Engineer: A tryptophan on a helix of the target, pyridoxamine 5'-phosphate oxidase from Prauserella marina, marks the site for this 86-residue minibinder.

The target sequence is: MEQVDDRTALRLLSSVAYGRLAYSRHALPTIRPVNHLLDNGNILVYSRIDDGLDGAAGQIVAYEADSIGTAGELDWNVVVTGKAQLVGDDLAAAWFTKLLGIGAGPEPGTVLRISAELVAGYALPGEPG

The starting binder is: MSLVQESIRAMENPKRPEEARRAIELIEEGGDEFADEYIEYMRENGNPANRRLAEEYERDPEALYEVLEELKEIARELEERLRRRQ

Modelled complex:
């Protein structure tokens, strides 16, 4: 696989609906699958179930998305590293849930914003950018 | 920055009631311009589900305007909460 530029990496990340958030919980590494979208070059991640995702707030986290779920093969992967911040309080989270069309699920879960401070993308030659 | 991106900035971590008020104003004063920018934002920045939703809103603009009203209602409730904290 070949490294791609940040713009191409973020386009690839945006082509799938979810990825894996890696953060530290009680000094142990934790990985959570979450949904995402890009927002002005940063990543909004959200979960419909609030199961400890707010524990990532204030940390430098890693966020990974890849082609496996759609292609069945690792044709590309992207890791974004950056600071995670909670989106406001529960009303702000509800606002983002409505904005993003996350559906009529239960009470809004946690919404985090990840600053795309480091982007590392890799793809097979000829992958759409 | 588009009207939508500005409203997102305002709602990210609002500390003061005027920040939630700003999102309301952007939606109200933006009108059709806000709606058009919302569709474009979802196309350019959204995941595949968001892009499908943008197509739906182009076909049924009344559904989009319903969402915009709900966004304003949520922001009004947040504004009131923040005002009580001041």

How do they meet?

Analyst: All structures and binding outcomes here are computer predictions, with nothing measured. The binder's first and fifth helices flank that tryptophan, Trp95, on a target helix that also presents Leu91, Phe96, Lys98 and Leu99. A binder loop runs beside the target strand from His36 to Asp39.

Engineer: What does Glu12Tyr do in the binder's first helix?

Analyst: The predicted effect is neutral. Glutamate forms a salt bridge with target Arg113 but sits near the like charge of Asp39. Tyrosine hydrogen-bonds to Asp39 and rests against the target's Leu44, Phe96 and Arg113. Those gains may simply offset the lost salt bridge. The starting design remains the current lead.

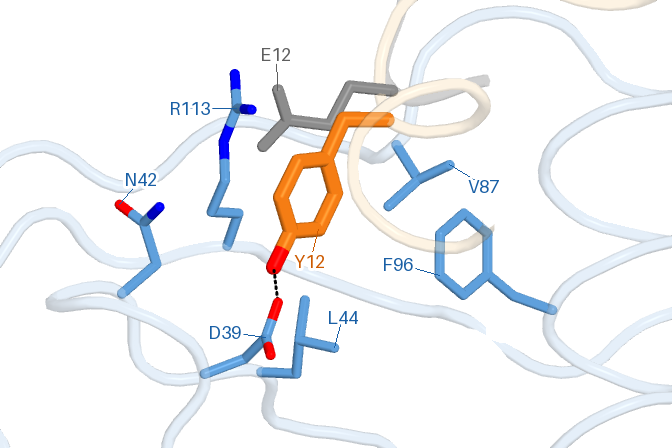
Glu12Tyr, with the old side chain gray, the new one orange, and target residues including Asp39, Phe96 and Arg113 blue. Each close-up shows one of several predicted models, with close polar atoms joined by dashes; only those that persist from model to model count as bonds in the text.

Engineer: How about Val67Tyr, in the fifth helix?

Analyst: That swap is computed to be unfavorable. Valine lies against target Lys98, and tyrosine keeps that contact while adding a hydrogen bond to the lysine's backbone. Binder Tyr41 and Ile74 also gain packing, so the contacts don't explain the decline.

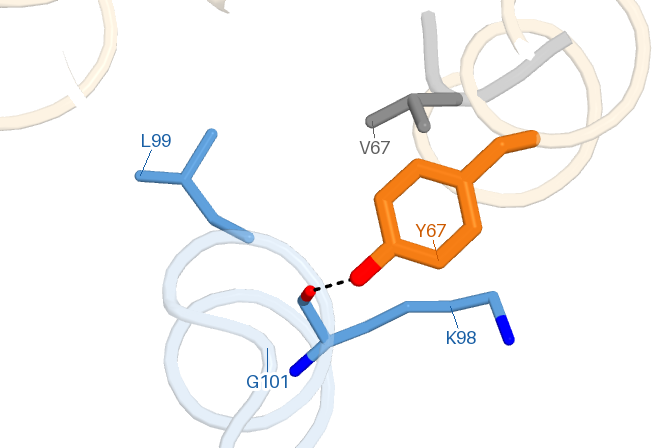
Val67Tyr beside target Lys98, Leu99 and Gly101.

Engineer: And Glu70Gln, a turn further along?

Analyst: Predicted binding is essentially unchanged. The salt bridge to target Lys98 becomes a hydrogen bond, the packing against it stays, and binder Gln5 gains a hydrogen bond to target Asn40. A neutral polar partner for the lysine seems adequate in this design.

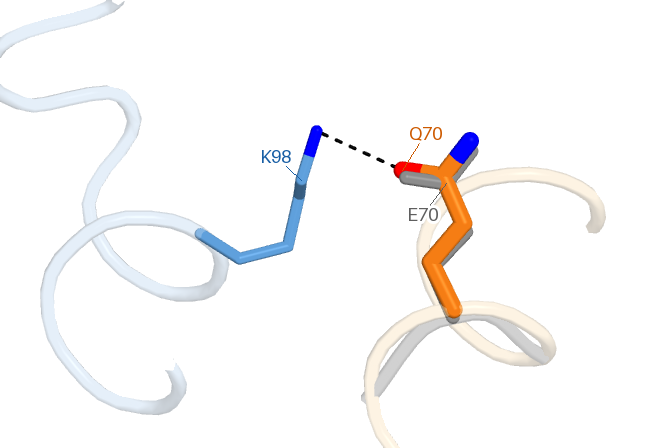
Glu70Gln next to target Lys98.

Engineer: What happens with Glu12Tyr+Asn47Tyr+Val67Tyr?

Analyst: The predicted effect is negative. In the binder's loop, Asn47 touches target Ala17 and hydrogen-bonds to the His36 backbone, whereas tyrosine only grazes Val34 and Asn35. The binder shifts, and its Tyr12 meets target Leu37, Leu44 and Phe96 without bonding to Asp39. Binder Tyr67 again bonds to the target's Lys98 backbone. Losing the loop's anchor may contribute, though Val67Tyr is already unfavorable alone.

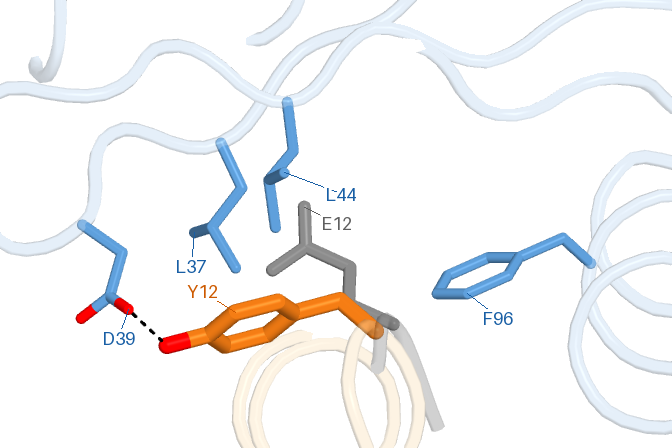
Glu12Tyr near target Leu37, Asp39, Leu44 and Phe96, with the old binder overlaid on the new pose.

Engineer: What about Arg85Glu, near the binder's C-terminus?

Analyst: It is computed to be neutral. Arginine pairs with target Asp89, while glutamate finds no lasting partner, and binder Leu78 loses touch with target Ala92. That peripheral salt bridge appears dispensable, as solvent-exposed ones often are.

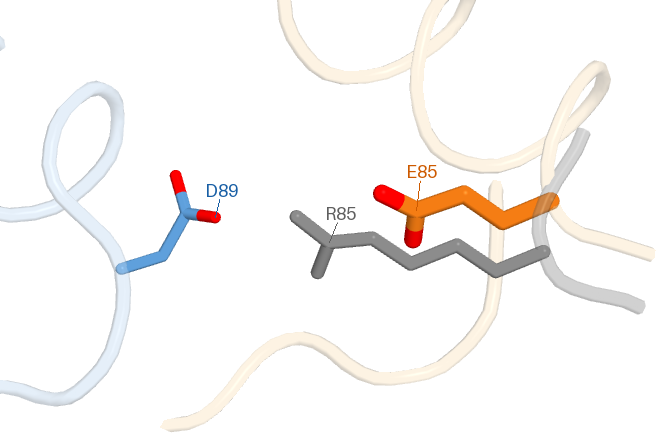
Arg85Glu alongside target Asp89.

Engineer: How does Met11Leu+Tyr41Val+Asn50Tyr fare?

Analyst: This design is computed to be unfavorable. Leucine keeps methionine's contacts with target Trp95 and Phe96. In the fourth helix, Tyr50 retains asparagine's hydrogen bond to the target's Leu100 backbone and adds packing against Leu37. In the third, valine loses tyrosine's hydrogen bond to target Asp39 and hardly reaches it. That shortening could be the cost, but the swaps aren't separated.

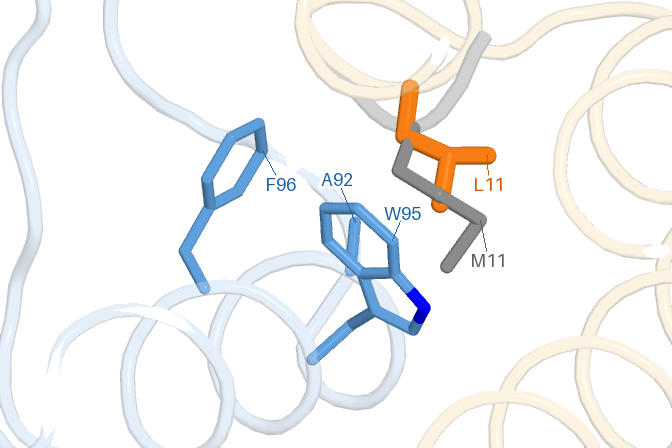
Met11Leu with target Ala92, Trp95 and Phe96.

Engineer: And Tyr41Phe by itself?

Analyst: The prediction shows no real change. Without the hydroxyl, the hydrogen bond to target Asp39 goes, but the ring settles against target Leu99 and Leu100. Hydrophobic contact plausibly makes up for the polar one.

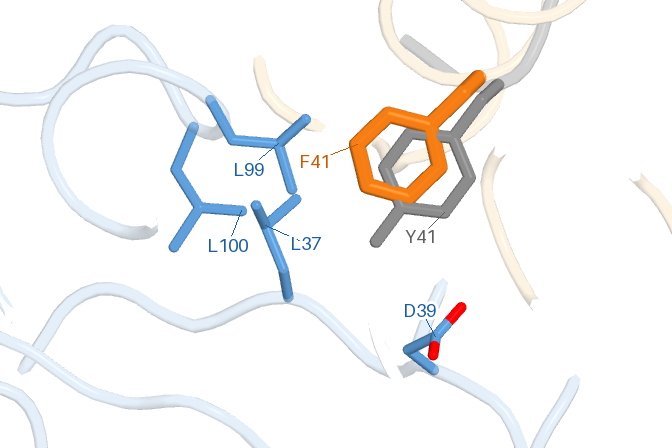
Tyr41Phe among target Asp39, Leu99 and Leu100, with the old binder overlaid on the new pose.

Engineer: What comes of Met11Ser+Tyr38Phe+Ala75Gln?

Analyst: The predicted effect is strongly negative. Beforehand, binder Met11 covers target Trp95 and Phe96, Tyr38 packs and hydrogen-bonds at target Leu99, and Ala75 just brushes Trp95. The variant has no reliable placement, so its contacts can't be read. Putting polar side chains around the tryptophan is one possible cause.

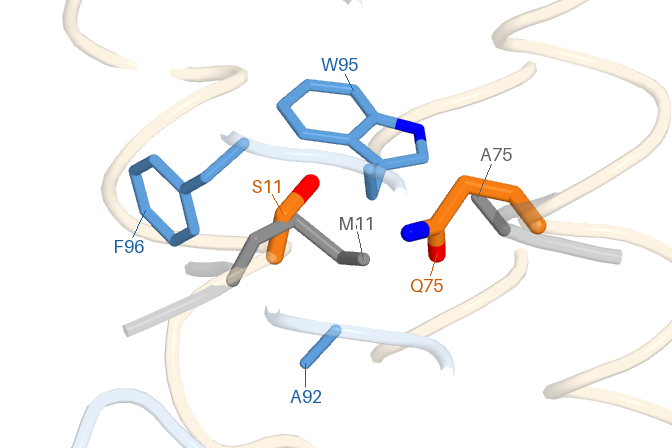
Met11Ser and Ala75Gln around target Ala92, Trp95 and Phe96.

Engineer: How about Glu12Tyr+Tyr38Phe+Glu77Asp?

Analyst: The predicted effect is strongly positive, and this becomes the current lead. Replacing the charged glutamate, Tyr12 hydrogen-bonds to target Asp39 and Asn42, nestles against Leu44, Val87, Phe96 and Arg113, and bonds backbone to backbone with Gly88. In the third helix, Phe38 gives up tyrosine's bond to the target's Leu99 backbone but keeps the packing. Binder Asp77 touches target Leu91 as glutamate does, and the binder's loop gains bonds to the target backbone at Leu38 and Asn40. Since Glu12Tyr alone is neutral, the swaps may cooperate, and none can take sole credit.

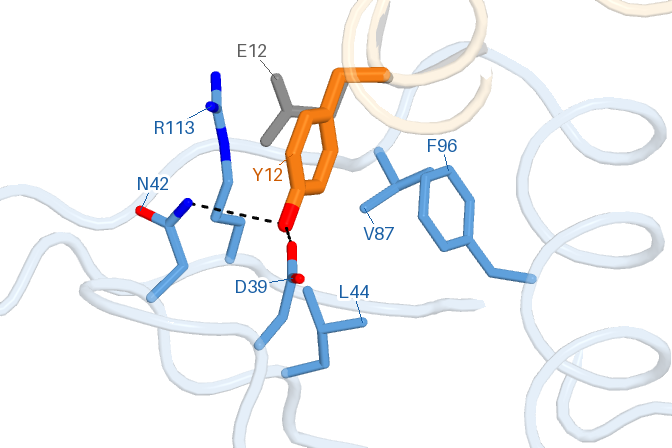
Glu12Tyr amid target Asp39, Asn42, Leu44, Val87, Phe96 and Arg113.

Engineer: From that design, what does Ser7Ala+Phe38Tyr+Val67Tyr do?

Analyst: It is computed to be highly unfavorable. Alanine still touches target Trp95, and the tyrosines add hydrogen bonds to the target backbone at Leu99 and Lys98. However, the binder shifts, and its Tyr12 loses target Asn42, Val87 and Gly88. The new bonds may come at the expense of the fit elsewhere.

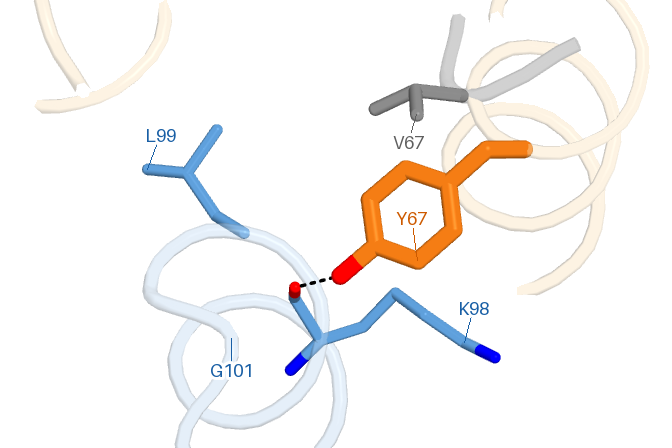
Val67Tyr near target Lys98, Leu99 and Gly101.

Engineer: And Asn45Met+Ala75Val+Leu78Asp?

Analyst: A large negative effect is predicted, with no trustworthy bound arrangement. In the current lead, the loop's Asn45 bonds to the target's Asn40 backbone, Ala75 skims target Trp95, and Leu78 lies against target Leu91 and Ala92. A lost hydrogen bond, crowding, or a charge on a nonpolar patch could each be responsible.

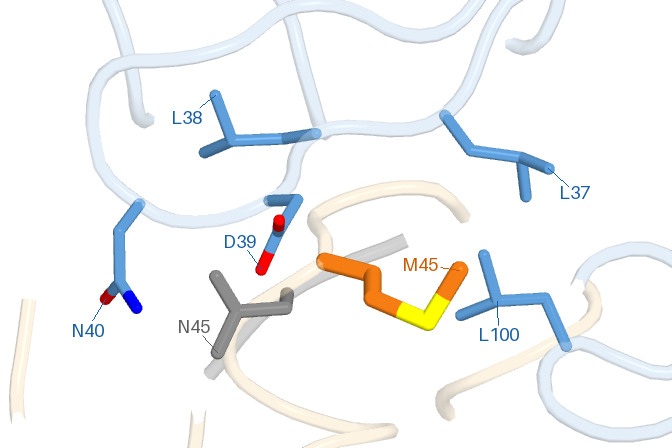
Asn45Met near target Leu38, Asp39 and Asn40, with the variant placed on the earlier design's pose.

Engineer: Where does Met11Phe+Tyr12His+Glu70Asp come out?

Analyst: That combination is computed to be very unfavorable. Binder Phe11 adds target Ala92 to methionine's contacts, and Asp70 preserves the salt bridge with target Lys98. Histidine still bonds to target Asp39 but lacks tyrosine's reach to Asn42, Leu44, Val87 and Gly88. Binder Ser7 and Tyr41 also lose packing. The smaller ring may fill its site poorly, though its share is uncertain.

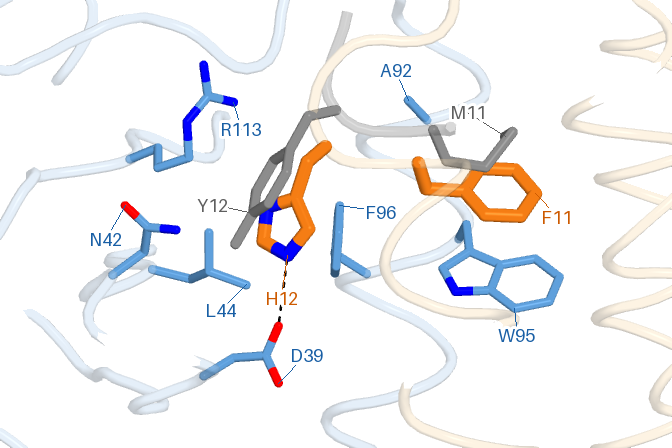
Tyr12His and Met11Phe with target residues including Asp39, Trp95, Phe96 and Arg113.

Engineer: What about Glu70Gln+Ile74Gln+Asp77Met, all in the fifth helix?

Analyst: Their predicted effect is sharply negative. Binder Gln70 touches target Lys98 without the salt bridge, and Met77 stays on target Leu91. Isoleucine spans the target's Leu91, Ala94, Trp95 and Lys98, while Gln74 keeps only Ala94 and Trp95. Binder Tyr12 and Tyr41 lose contacts too. With Glu70Gln neutral in the starting design, the polar residue at 74 is a reasonable suspect.

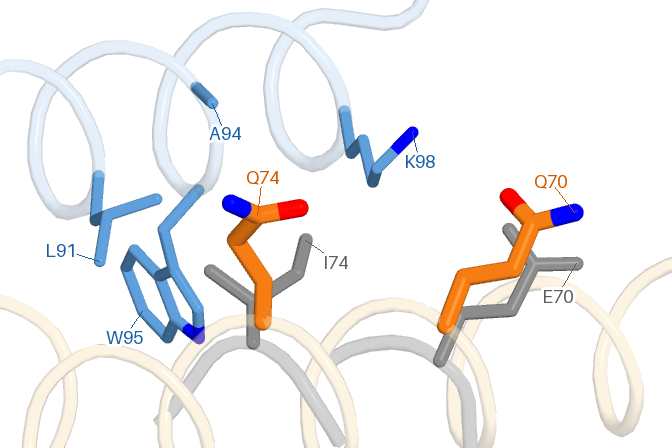
Ile74Gln and Glu70Gln facing target Leu91, Ala94, Trp95 and Lys98.

Engineer: And Leu71Asp, in the same helix?

Analyst: It is computed to be strongly unfavorable. Leucine sits against target Trp95, Lys98 and Leu99, with its backbone hydrogen-bonded to Trp95. With aspartate, no dependable complex emerges. The likely reason is that burying a carboxylate strips away its water while also removing hydrophobic packing.

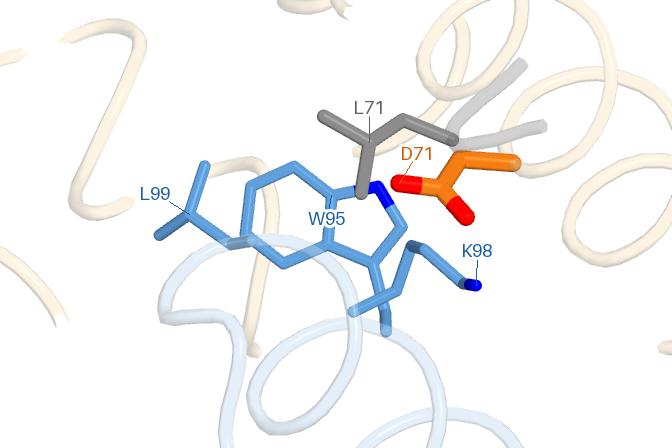
Leu71Asp by target Trp95, Lys98 and Leu99, with the variant placed on the earlier design's pose.

Engineer: How does Phe38Tyr+Tyr41Lys+Leu53Thr compare?

Analyst: Here the predicted effect is negative. Binder Tyr38 regains its bond to the target's Leu99 backbone, but Lys41 trades target Asp39 and Leu100 for Leu37. Threonine loses leucine's faint contact with target Leu100 and Gly101. Binder Tyr12 again lets go of target Asn42 and Val87, which suggests, without proving, that a hydroxyl at 38 disturbs its seating.

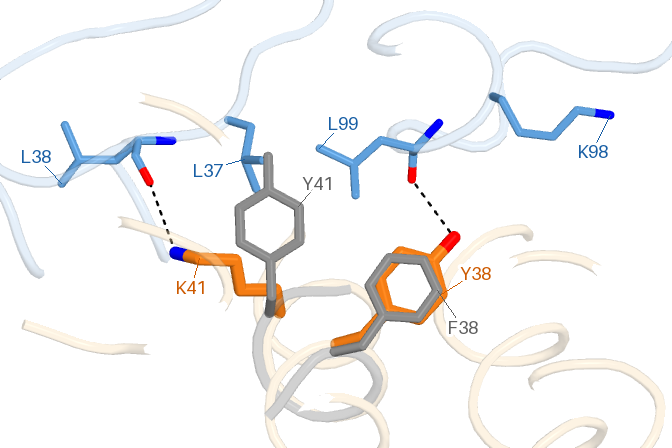
Tyr41Lys and Phe38Tyr near target Leu37 and Leu99, with the old binder overlaid on the new pose.

Engineer: What does Pro14Asp+Leu53Ala+Arg81Met give?

Analyst: The design is computed to be highly unfavorable, and its position on the target is unresolved. The binder's Pro14, in a loop, and Leu53 make only glancing contacts, but Arg81 forms salt bridges with target Asp89 and Asp90 and leans on Leu91. Removing that positive charge while adding an acid near the acidic patch may be the problem.

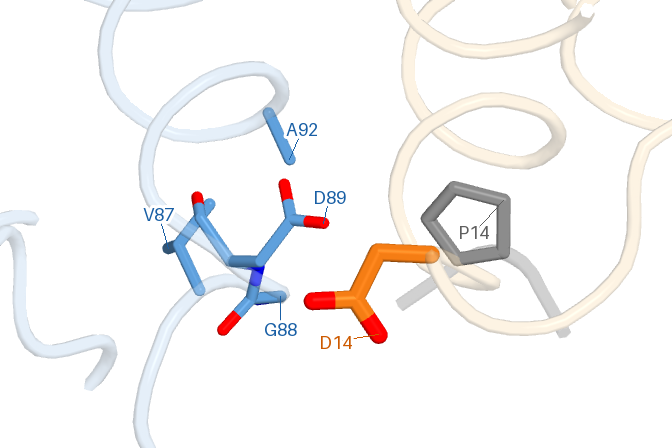
Pro14Asp near target Val87, Gly88, Asp89 and Ala92, with the variant placed on the earlier design's pose.

Engineer: And Leu53Phe alone, in the fourth helix?

Analyst: The predicted effect is negative, and large. Leucine scarcely reaches target Leu100 and Gly101, while phenylalanine presses against Gly101. Meanwhile, binder Tyr12 loses target Leu44 and Gly88, and Tyr41 stops packing against target Asp39. The extra bulk may nudge the binder out of its fit.

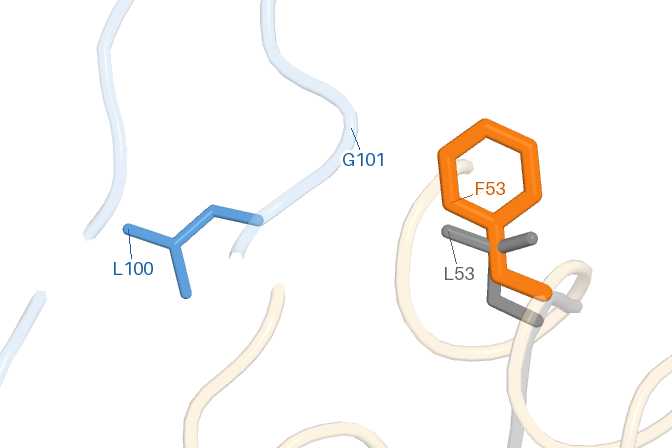
Leu53Phe beside target Leu100 and Gly101.

Engineer: What about Arg9Glu, in the first helix?

Analyst: This swap is computed to be favorable and joins the current lead. Arginine has no stable target contact, whereas glutamate forms a salt bridge with target Arg113. Binder Gln5 also bonds to target Asn40, and Leu78 reaches target Asp89. These gains apparently outweigh the like charge of nearby target Asp39 and the loss of binder Tyr12's bond to target Asn42.

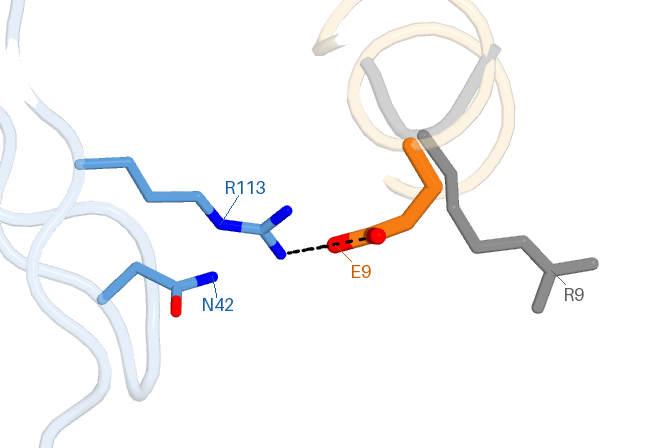
Arg9Glu with target Asn42 and Arg113.

Engineer: And Leu71Phe on that design?

Analyst: Its predicted effect is negative. Phenylalanine keeps leucine's contacts with target Trp95, Lys98 and Leu99, but binder Ser7 comes off Trp95 and binder Val67 off Lys98. The larger ring probably holds those neighbors away.

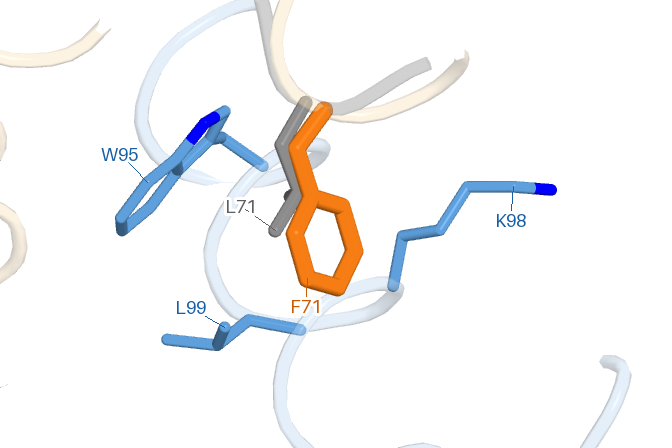
Leu71Phe against target Trp95, Lys98 and Leu99.

Engineer: Which design is best overall?

Analyst: The one carrying Arg9Glu+Glu12Tyr+Tyr38Phe+Glu77Asp, with a confidently modelled interface and far better predicted binding than the start.

Its sequence is: MSLVQESIEAMYNPKRPEEARRAIELIEEGGDEFADEFIEYMRENGNPANRRLAEEYERDPEALYEVLEELKEIARDLEERLRRRQ

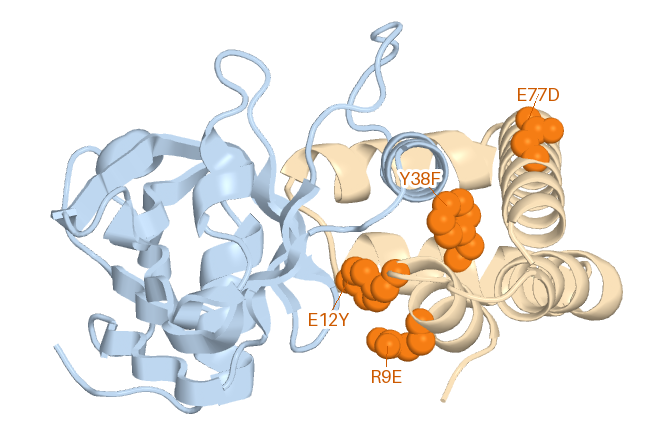
The whole final complex, with the target pale blue, the binder pale orange, and side chains that differ from the start as orange spheres.

Engineer: So what does this target want from a binder?

Analyst: The predictions favor a closely fitted hydrophobic face over the target's Trp95, Phe96 and Leu99, built from binder Ile8, Met11, Phe38, Leu71 and Ile74, with Leu78 extending it to target Leu91. Position 71 gives the clearest evidence, preferring leucine to both an acid and a larger ring.

Beside that face, they favor tyrosine at binder position 12, in company with Phe38 and Asp77, and glutamate at 9 to pair with target Arg113. Position 41 accepts tyrosine or phenylalanine in the starting design. Keeping the loop's Asn45 and Asn47, and Arg81 opposite the target's acidic patch, looks prudent, though that rests on combined swaps.

They disfavor added bulk at binder positions 53 and 67, and designs that put polar side chains into the hydrophobic face. An added contact is no guarantee of better predicted binding here, especially when binder Tyr12 loses its fit in return.